# Tuning a minibinder against an ImmA/IrrE family metallo-endopeptidase

The target, an ImmA/IrrE family metallo-endopeptidase from Acidithiobacillus ferrooxidans: MAKTKAEQFLNSLGSEIAPAEAFVPVNLPETLVDCGIRLCFDGELDEEIMAKLEIVGQKKTLRLNPLDNPYRFENRYLVAHVLGHYALHCQPGADYIIVERRRDFHDFSKRFWPGVEQEAAAFANDLLLPVEACRLVAKKFWDKSQDQPSCEREHFWRGHFASIFEVNSLYLGDRLRLFGLM

The starting design, a 92-residue minibinder: VTLNDDDDGSVDYARFELNGKPVLVILYRDDGELVVSVRIDKKSKQYRIRRPEQRVELPDGNEATIRQDGDEVVVRIEDDDDREEVRLRRRR

Computed backbone of the complex, before any changes:
């Protein structure tokens, strides 16, 4: 099976990629340290800015807006999305300022996203929600899901996937649809 | 030992060797809860800080003590031949 861009990125950092049967959610603080990216929560950011990745010379800083974590795992998806830009859209030695704005991140159909945003979103999904791990989880809990009333099955899957992969329920739609779970 | 010397970050870390193996200790906040992540060689574990002092088993089976000391978190790792103590600053 061909490696995803997210897997290629983790391999380039020297990280072990566990088989899908032994899946462990990616350790994003370690990944950021391995990239040399300093993470901070910056209360001085404009309210409309969810995250800003600044690459200036050798210094790499990811600033997160403290307002954007109403749920335990929201920062994980946002961080993974920005890592997609870092891994896919940044050339070594060049300077960058990459801004994720709240309006652009949450409010629109993805059909209006630039191609680089779609690539970063796909990277985030592959990093946090690897397809083979998701397939195994769907298989493992299928019978229990069928014990649920039909109207409660989406909530069942969102809860299980959010817990297992440590991703905010709001960002699970694409993966759950991929496996016909919603 | 490589230490993060920036005071404006929300993540602090230390890198060092213990018995020839690389060790990375990271302190961060996850949804209001302080977390210590320890990587020894290529194995990691995360420990949520819920008490002023707690004993934990590291990825290599050795024991460590995670202690809160003012605005710092102190991780003391003990091995047969080596002992390392790192201080990580609690951030916002």
């Amino acid at each position: 099976m061909a490696k995803t861009k997210a897997e290629q990125f983790l391999n380039s950092l020297g990280s072990e990629i566990a088989p899908a049967e032994a899946f462990v959610p990616v350790n994003l603080p370690e990944t950021l340290v391995d990239c040399g990216i300093r993470l901070c929560f910056d209360g001085e950011l404009d309210e409309e800015i969810m995250a800003k990745l600044e690459i200036v010379g050798q210094k790499k800083t990811l600033r997160l807006n403290p307002l954007d974590n109403p749920y335990r795992f929201e920062n994980r998806y946002l961080v993974a999305h920005v890592l997609g830009h870092y891994a896919l859209h940044c050339q070594p030695g060049a300077d960058y300022i990459i801004v994720e704005r709240r309006r652009d991140f949450h409010d629109f159909s993805k059909r209006f996203w630039p191609g680089v945003e779609q690539e970063a979103a796909a990277f985030a999904n592959d990093l946090l929600l690897p397809v083979e791990a998701c397939r195994l989880v769907a298989k493992k809990f299928w019978d229990k899901s069928q014990d649920q009333p039909s109207c409660e099955r989406e909530h069942f899957w969102r809860g299980h996937f959010a817990s297992i992969f440590e991703v905010n329920s709001l960002y699970l739609g694409d993966r759950l649809r991929l496996f016909g779970l919603m | 030992v490589t230490l993060n010397d920036d005071d404006d970050g929300s993540v602090d870390y230390a890198r060092f060797e213990l018995n020839g193996k690389p060790v990375l200790v990271i302190l961060y906040r996850d949804d209001g809860e302080l977390v210590v992540s320890v990587r020894i060689d290529k194995k990691s574990k995360q420990y949520r800080i819920r008490r002023p002092e707690q004993r934990v088993e590291l990825p290599d089976g050795n024991e460590a003590t995670i202690r809160q000391d003012g605005d710092e978190v102190v991780v003391r790792i003990e091995d047969d031949d080596d002992r390392e103590e790192v201080r990580l600053r609690r951030r916002r």

The site centers on a target helix carrying P29, E30, V33 and D34, and a strand running from R38 to F41. Around them lie N27, the G14–E16 loop and R72. The binder lays a sheet over the helix and runs its N-terminal loop along the strand. All structures and binding effects here come from computation, with nothing measured. Each trial makes replacements in the reference, the best design so far.

## The sheet and its neighboring loops

Trial 1 is T2E + D30H. Binder T2 has no lasting contact, and D30, on the second strand, grazes target R72. The variant is predicted to bind better and becomes the reference. E2 stays clear of the target, while H30 brushes target F73, R76 and E166. Histidine may suit this mix of aromatic and charged neighbors, but such light contacts explain little.

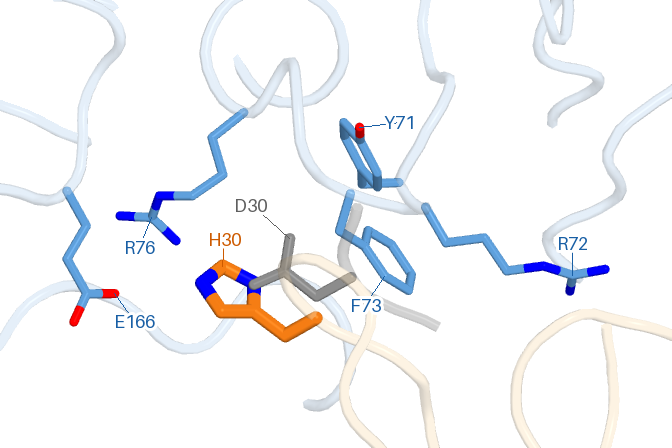
D30H near target R72, F73, R76 and E166, with the old side chain gray, the new one orange and target residues blue. In every panel, a dashed line is a polar contact in that particular model; the description keeps to bonds found in a majority of the models.

Trial 2 combines R15Y + Y28W + G32Q. Binder R15 forms a salt bridge with target D34, Y28 rests on target P29, and G32 skims target Y71. Predicted binding is far weaker, and no reliable pose emerges. Tryptophan may be too large for the spot over the proline, though the other replacements could share the blame.

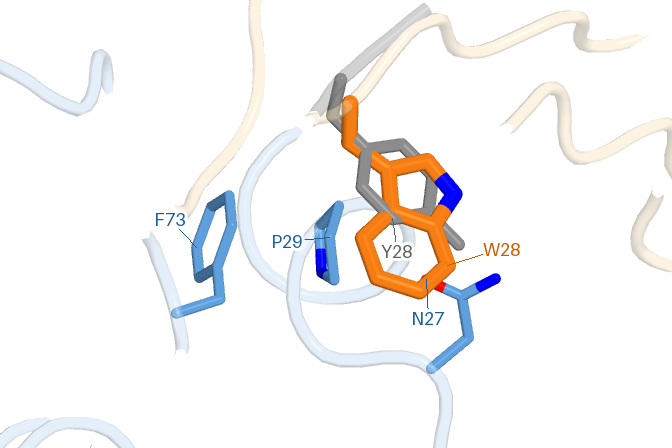
Y28W, laid onto the reference pose, with target N27, P29 and F73.

In trial 3, L24V + L34D, binder L24 starts out against target V33, while L34 on the third strand makes no steady contact. This design scores far below the reference. V24 hardly reaches V33, which binder I26 now packs against. The shorter side chain probably covers this hydrophobic spot less well, and aspartate, a poor strand former, may unsettle the sheet.

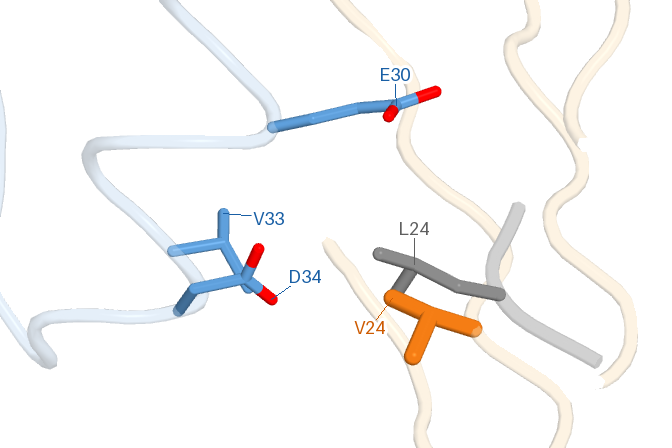
L24V beside target E30, V33 and D34.

Trial 4 makes D8F + R29Q + R92K. Binder D8 lightly touches target R38, R29 grazes target R72, and R92 has a backbone hydrogen bond with that same arginine. The result is predicted to bind worse. F8 settles on target F41, Q29 and K92 lose contact, and the pose shifts. Binder S10 gives up both its packing on F41 and its backbone hydrogen bond with target L39, so the new aromatic contact seems to displace useful ones.

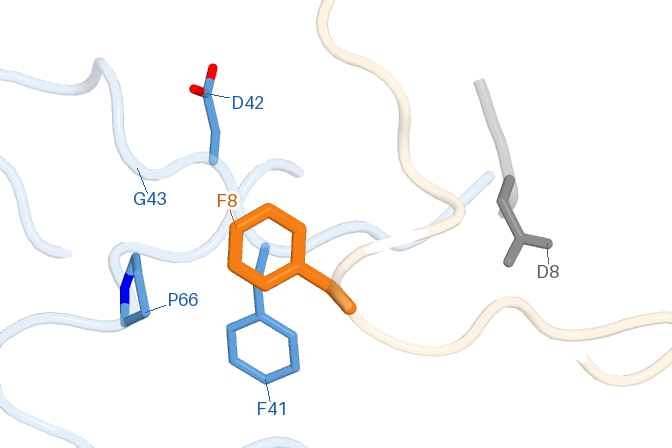
D8F, with the old binder laid onto the new pose, near target F41, D42 and P66.

Trial 5 pairs G9Q + R29H. Binder G9 skims target R38 and L39, and R29 again lies just within reach of target R72. Predicted binding is essentially unchanged, and the reference stays. Q9 adds a faint touch on target C40, and H29 one on target E74. Both positions appear peripheral enough to accept these polar side chains.

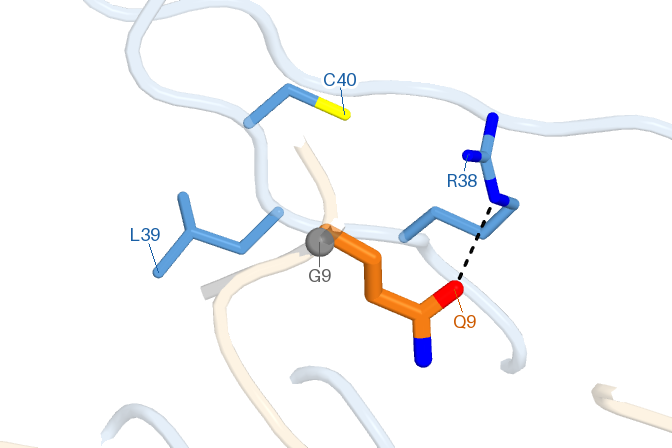
G9Q alongside target R38, L39 and C40.

Trial 6 is G32D + R89K. Binder G32 sits in a loop at the edge of target Y71, and R89, on the last strand, has no stable contact. The pair scores above the reference and is carried forward. D32 makes a backbone-to-backbone hydrogen bond with Y71, while K89 gains nothing. Aspartate suits tight turns and may help position this backbone, although its effect is not isolated.

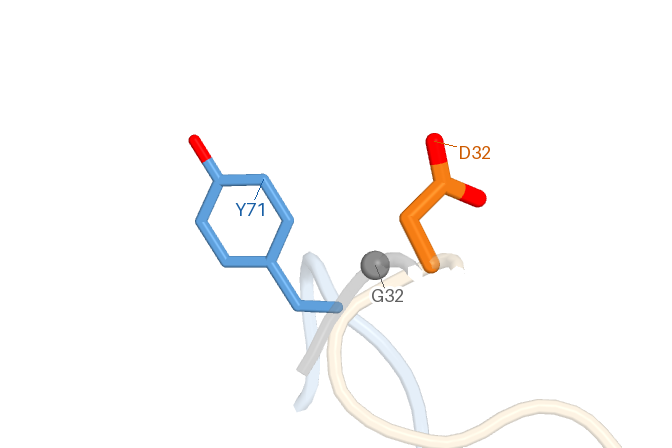
G32D next to target Y71.

Trial 7 tries R15K + Q46M, where binder R15 bridges to target D34 and Q46 just reaches target N27. The design scores about level with the reference and is not kept. K15 only brushes target V33, and M46 loses contact. Elsewhere, binder I26 packs on target P29 and H30 hydrogen-bonds to target E166. The R15 salt bridge therefore looks dispensable, or else these gains offset it.

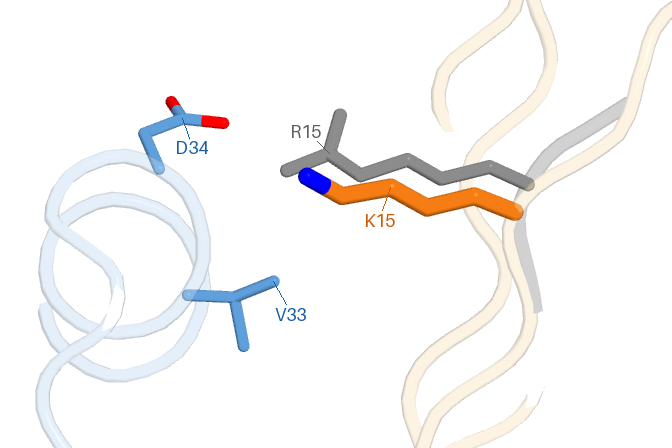
R15K with target V33 and D34.

## The target's strand and the helix beside it

Trial 8 makes S10I + Y13L. Binder S10 pairs backbone to backbone with target L39, also hydrogen-bonds to that backbone through its side chain, and packs on target F41. Binder Y13 covers target V33. Predicted binding is much weaker. L13 still covers V33, but I10 moves into the hydrophobic patch of target P29, L32, V33 and L39. The pose shifts, with binder G9 now pairing with L39, and D7 pairing with F41 and bridging to target R72. The greasy side chain seems to pull the loop out of register, and the new bonds do not compensate.

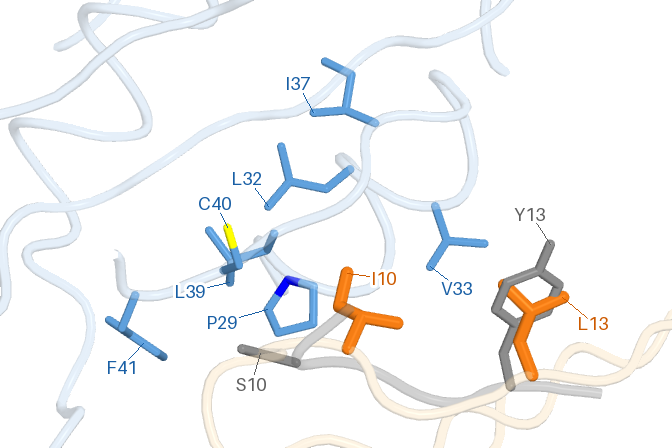
S10I and Y13L among target P29, L32, V33, L39 and F41.

In trial 9, R29Y + S37D, binder R29 lies against target R72, and S37 on the third strand grazes target N27 and E30. The variant scores far below the reference, with no dependable pose. A likely cause is that aspartate puts negative charge next to E30, though the tyrosine may contribute.

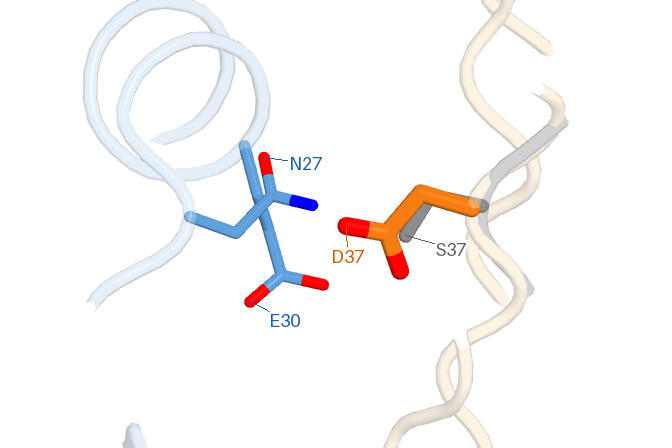
S37D, laid onto the reference pose, facing target N27 and E30.

Trial 10 combines L3Q + V11I + R90K. Binder L3 and R90 have no steady partners, while V11 sits loosely near target P29, V33, L39 and F73. This design is predicted to bind better and becomes the reference. I11 packs against P29 and L39, whereas Q3 and K90 remain out of contact. The extra carbon plausibly fills a gap in the hydrophobic patch from a position already facing it, though it is never tested alone.

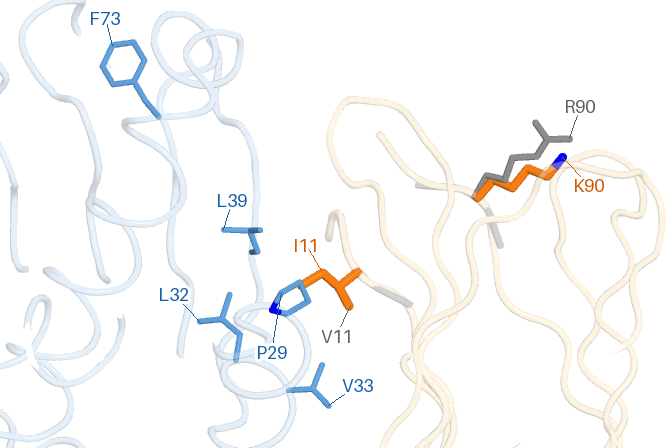
V11I and R90K, shown with target P29, L32, V33, L39 and F73.

Trial 11 is D6G + R39D. Binder D6 packs on target R38 and forms a salt bridge with it. Binder R39 lies along target G14, S15 and E30, hydrogen-bonds to S15, and bridges to E30 and D34. Predicted binding falls sharply, and no trustworthy pose remains. Both replacements remove charge pairing, and aspartate at 39 would probably repel the acids that arginine held.

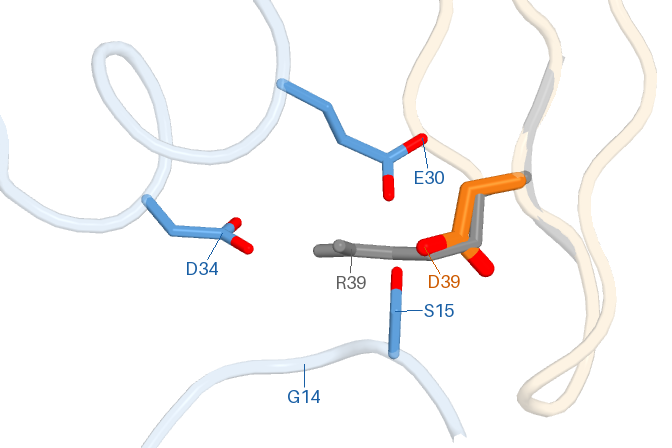
R39D, laid onto the reference pose, near target G14, S15, E30 and D34.

Trial 12 makes D6E + S10V. Binder D6 holds target R38, while S10 pairs with the backbone of target L39 and rests on target F41. The variant is predicted to bind far worse. E6 only skims L39, and V10 turns to target P29 and V33. In the shifted pose, binder D7 packs on R38, D8 trades its salt bridge for the L39 pairing, and I11 loses its packing. As in trial 8, a hydrophobic residue at 10 appears to drag the loop out of register.

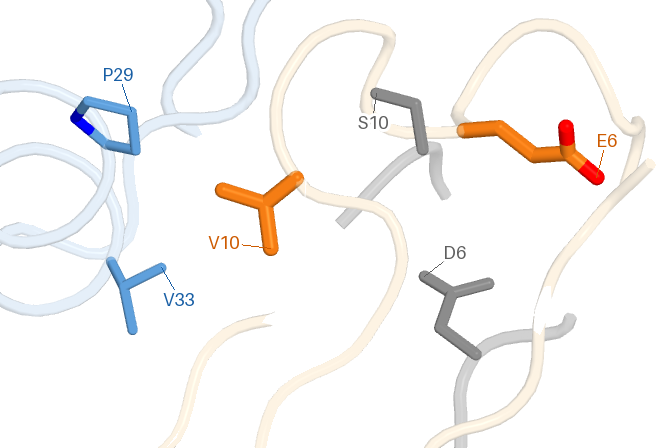
S10V and D6E, with the old binder laid onto the new pose, and target P29 and V33.

## The helix face and the loop around E16

Trial 13 pairs L24R + Y28F. Binder L24 covers target V33, and Y28 packs on target P29 while hydrogen-bonding to target N27. The design scores far below the reference. R24 bridges to target E30 and D34, and F28 packs on N27 and P29 without the hydrogen bond. Meanwhile binder R15 loses its bridge to D34, R39 its packing on E30, and K42 its backbone bond with target E16. The added arginine probably competes for acids that already have partners, while giving up hydrophobic cover on V33.

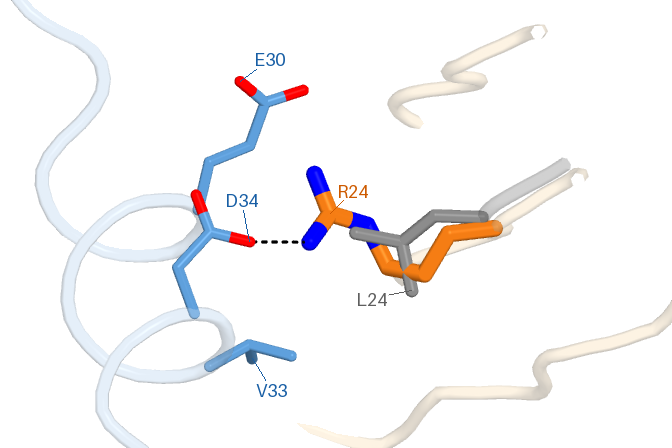
L24R over target E30, V33 and D34.

In trial 14, Y13R + K42R, binder Y13 starts on target V33. Binder K42 lies against target S15 and E16, with a backbone hydrogen bond to E16. Predicted binding is far weaker, and the pose is uncertain. Arginine is a poor match for a valine surface, making position 13 the likelier cause, but the milder change at 42 cannot be cleared.

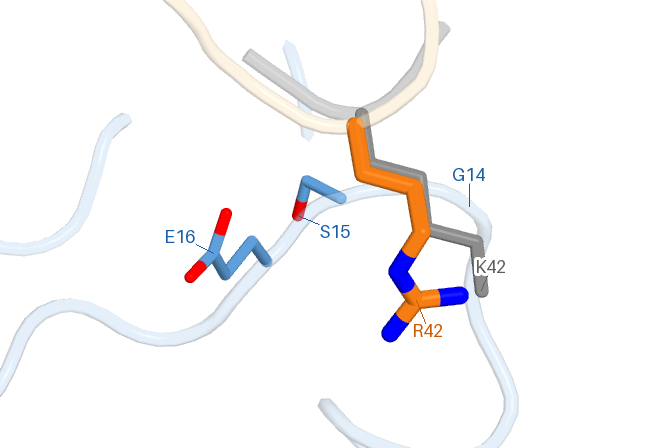
K42R beside target G14, S15 and E16.

Trial 15 is D8E + D31I + R39P. Binder D8 bridges to target R38, D31 grazes target R72, and R39 links target S15 with E30 and D34. This combination is predicted to bind much worse. E8 keeps the bridge, and I31 packs on target Y71 and R72, but P39 retains only packing on E30. Binder S37 gains a hydrogen bond to target N27, while R15, Y28 and K42 each lose one. Proline removes the positive charge and probably distorts the strand, which would explain such widespread losses.

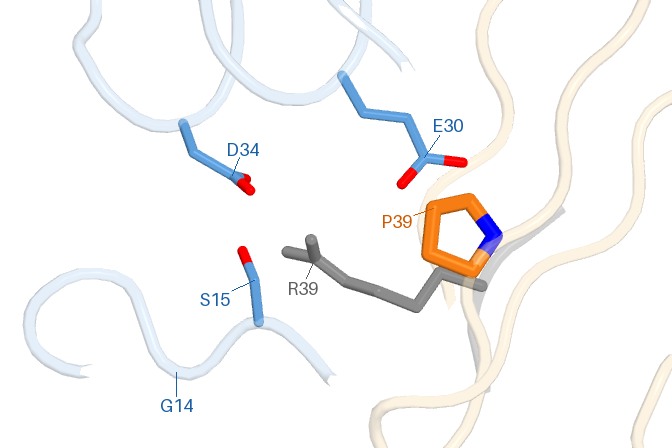
R39P with target G14, S15, E30 and D34.

Trial 16 combines Y28F + S37E + K43F. Binder Y28 engages target N27 and P29, S37 grazes target N27 and E30, and K43 brushes target E16. The variant scores far lower and adopts a different pose. F28 and E37 make no lasting contact, and F43 lands on target H85, I98, W113 and V116. Losing the tyrosine hydroxyl and placing an acid near E30 may weaken the original site, while the exposed phenylalanine finds another patch.

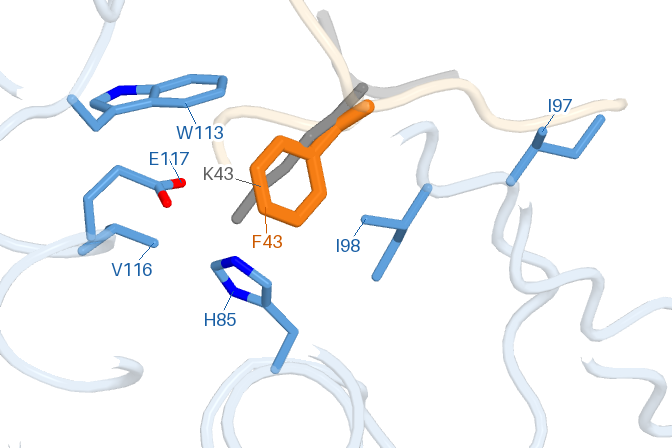
K43F, with the old binder laid onto the new pose, among target H85, I98, W113 and V116.

Trial 17 makes S10F + Y28L + K42P. Binder S10 and K42 form backbone hydrogen bonds with target L39 and E16, respectively, and Y28 meets target N27 and P29. Predicted binding is much weaker, with no convincing pose. Each replacement could be responsible: phenylalanine is bulky and hydrophobic, leucine lacks the ring and hydroxyl, and proline has no backbone NH.

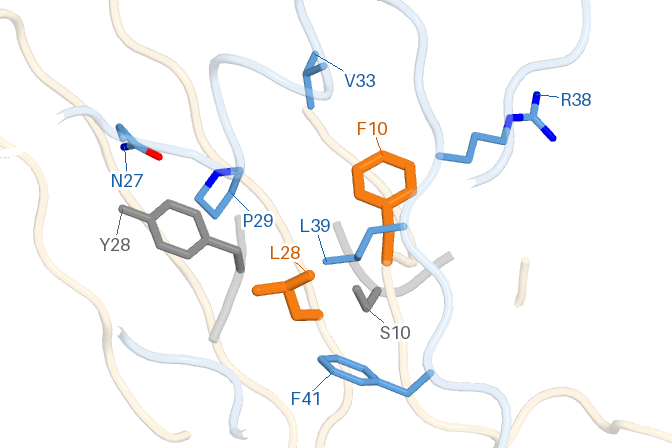
S10F and Y28L with target N27, P29, V33, L39 and F41.

Trial 18 is K43Y + S44F, on the binder's fourth strand. K43 barely reaches target E16, and S44 hydrogen-bonds to target E30. The design is predicted to bind far worse. Y43 skims target A18, and F44 packs on target V24 and N27. Binder L24 gains packing on E30 and S37 a bond to N27, but R15 and Y28 lose hydrogen bonds and R39 loses its bridge to target D34. The ring at 44 seems to pry apart a polar network that serine helps complete.

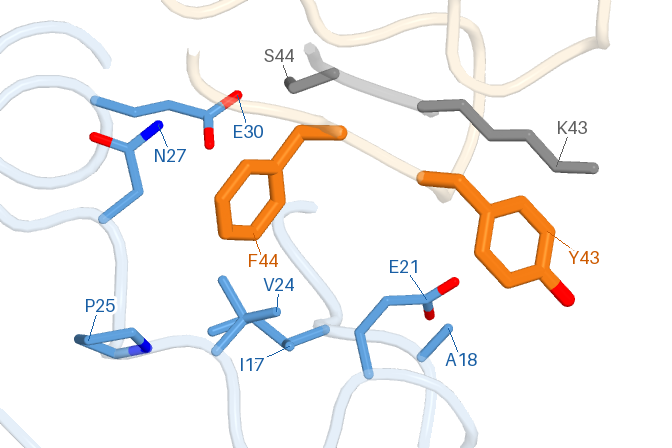
S44F and K43Y near target A18, V24, N27 and E30.

## The assembled interface

The best design comes from trial 10 and carries T2E + L3Q + V11I + D30H + G32D + R89K + R90K. It is predicted to bind far better than the start, with a confidently modelled interface. Of the replaced residues, only I11 is among its firm contacts, so the contacts explain just part of the gain.

Its sequence: VEQNDDDDGSIDYARFELNGKPVLVILYRHDDELVVSVRIDKKSKQYRIRRPEQRVELPDGNEATIRQDGDEVVVRIEDDDDREEVRLKKRR

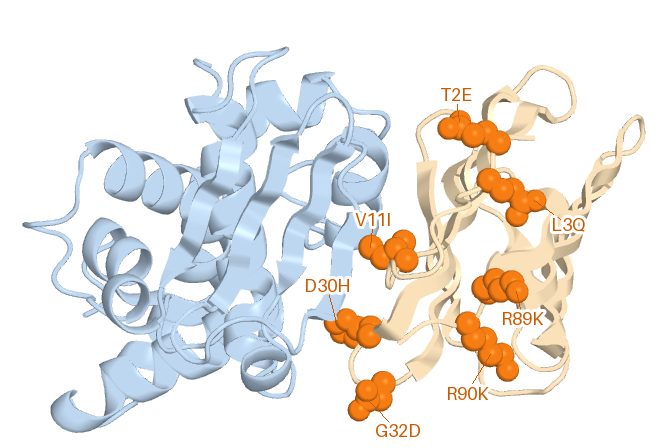
The final complex, with the target pale blue, the binder pale orange and side chains that differ from the start as orange spheres.

## What this target wants

Because replacements come in groups, preferences at single positions are inferences. Along the target's strand, the predictions favor a loop held in register, with acidic binder residues at 6 and 8 facing target R38 and a small polar S10 pairing with target L39. They favor hydrophobic cover on target P29, V33 and L39 from binder I11, Y13, L24 and I26, and a tyrosine at 28 that meets both P29 and N27.

At the target's acidic pair, E30 and D34, the favored partners are binder R39 and a small hydrogen-bonding S44, with either arginine or lysine at 15. Binder K42 extends the interface through its backbone bond to target E16.

The predictions argue against hydrophobic residues at binder position 10, acids at 37 or 39, proline at 39 or 42, arginine at 13 or 24, and aromatics at 43 and 44. Better-scoring designs keep the existing polar network and make modest changes around it.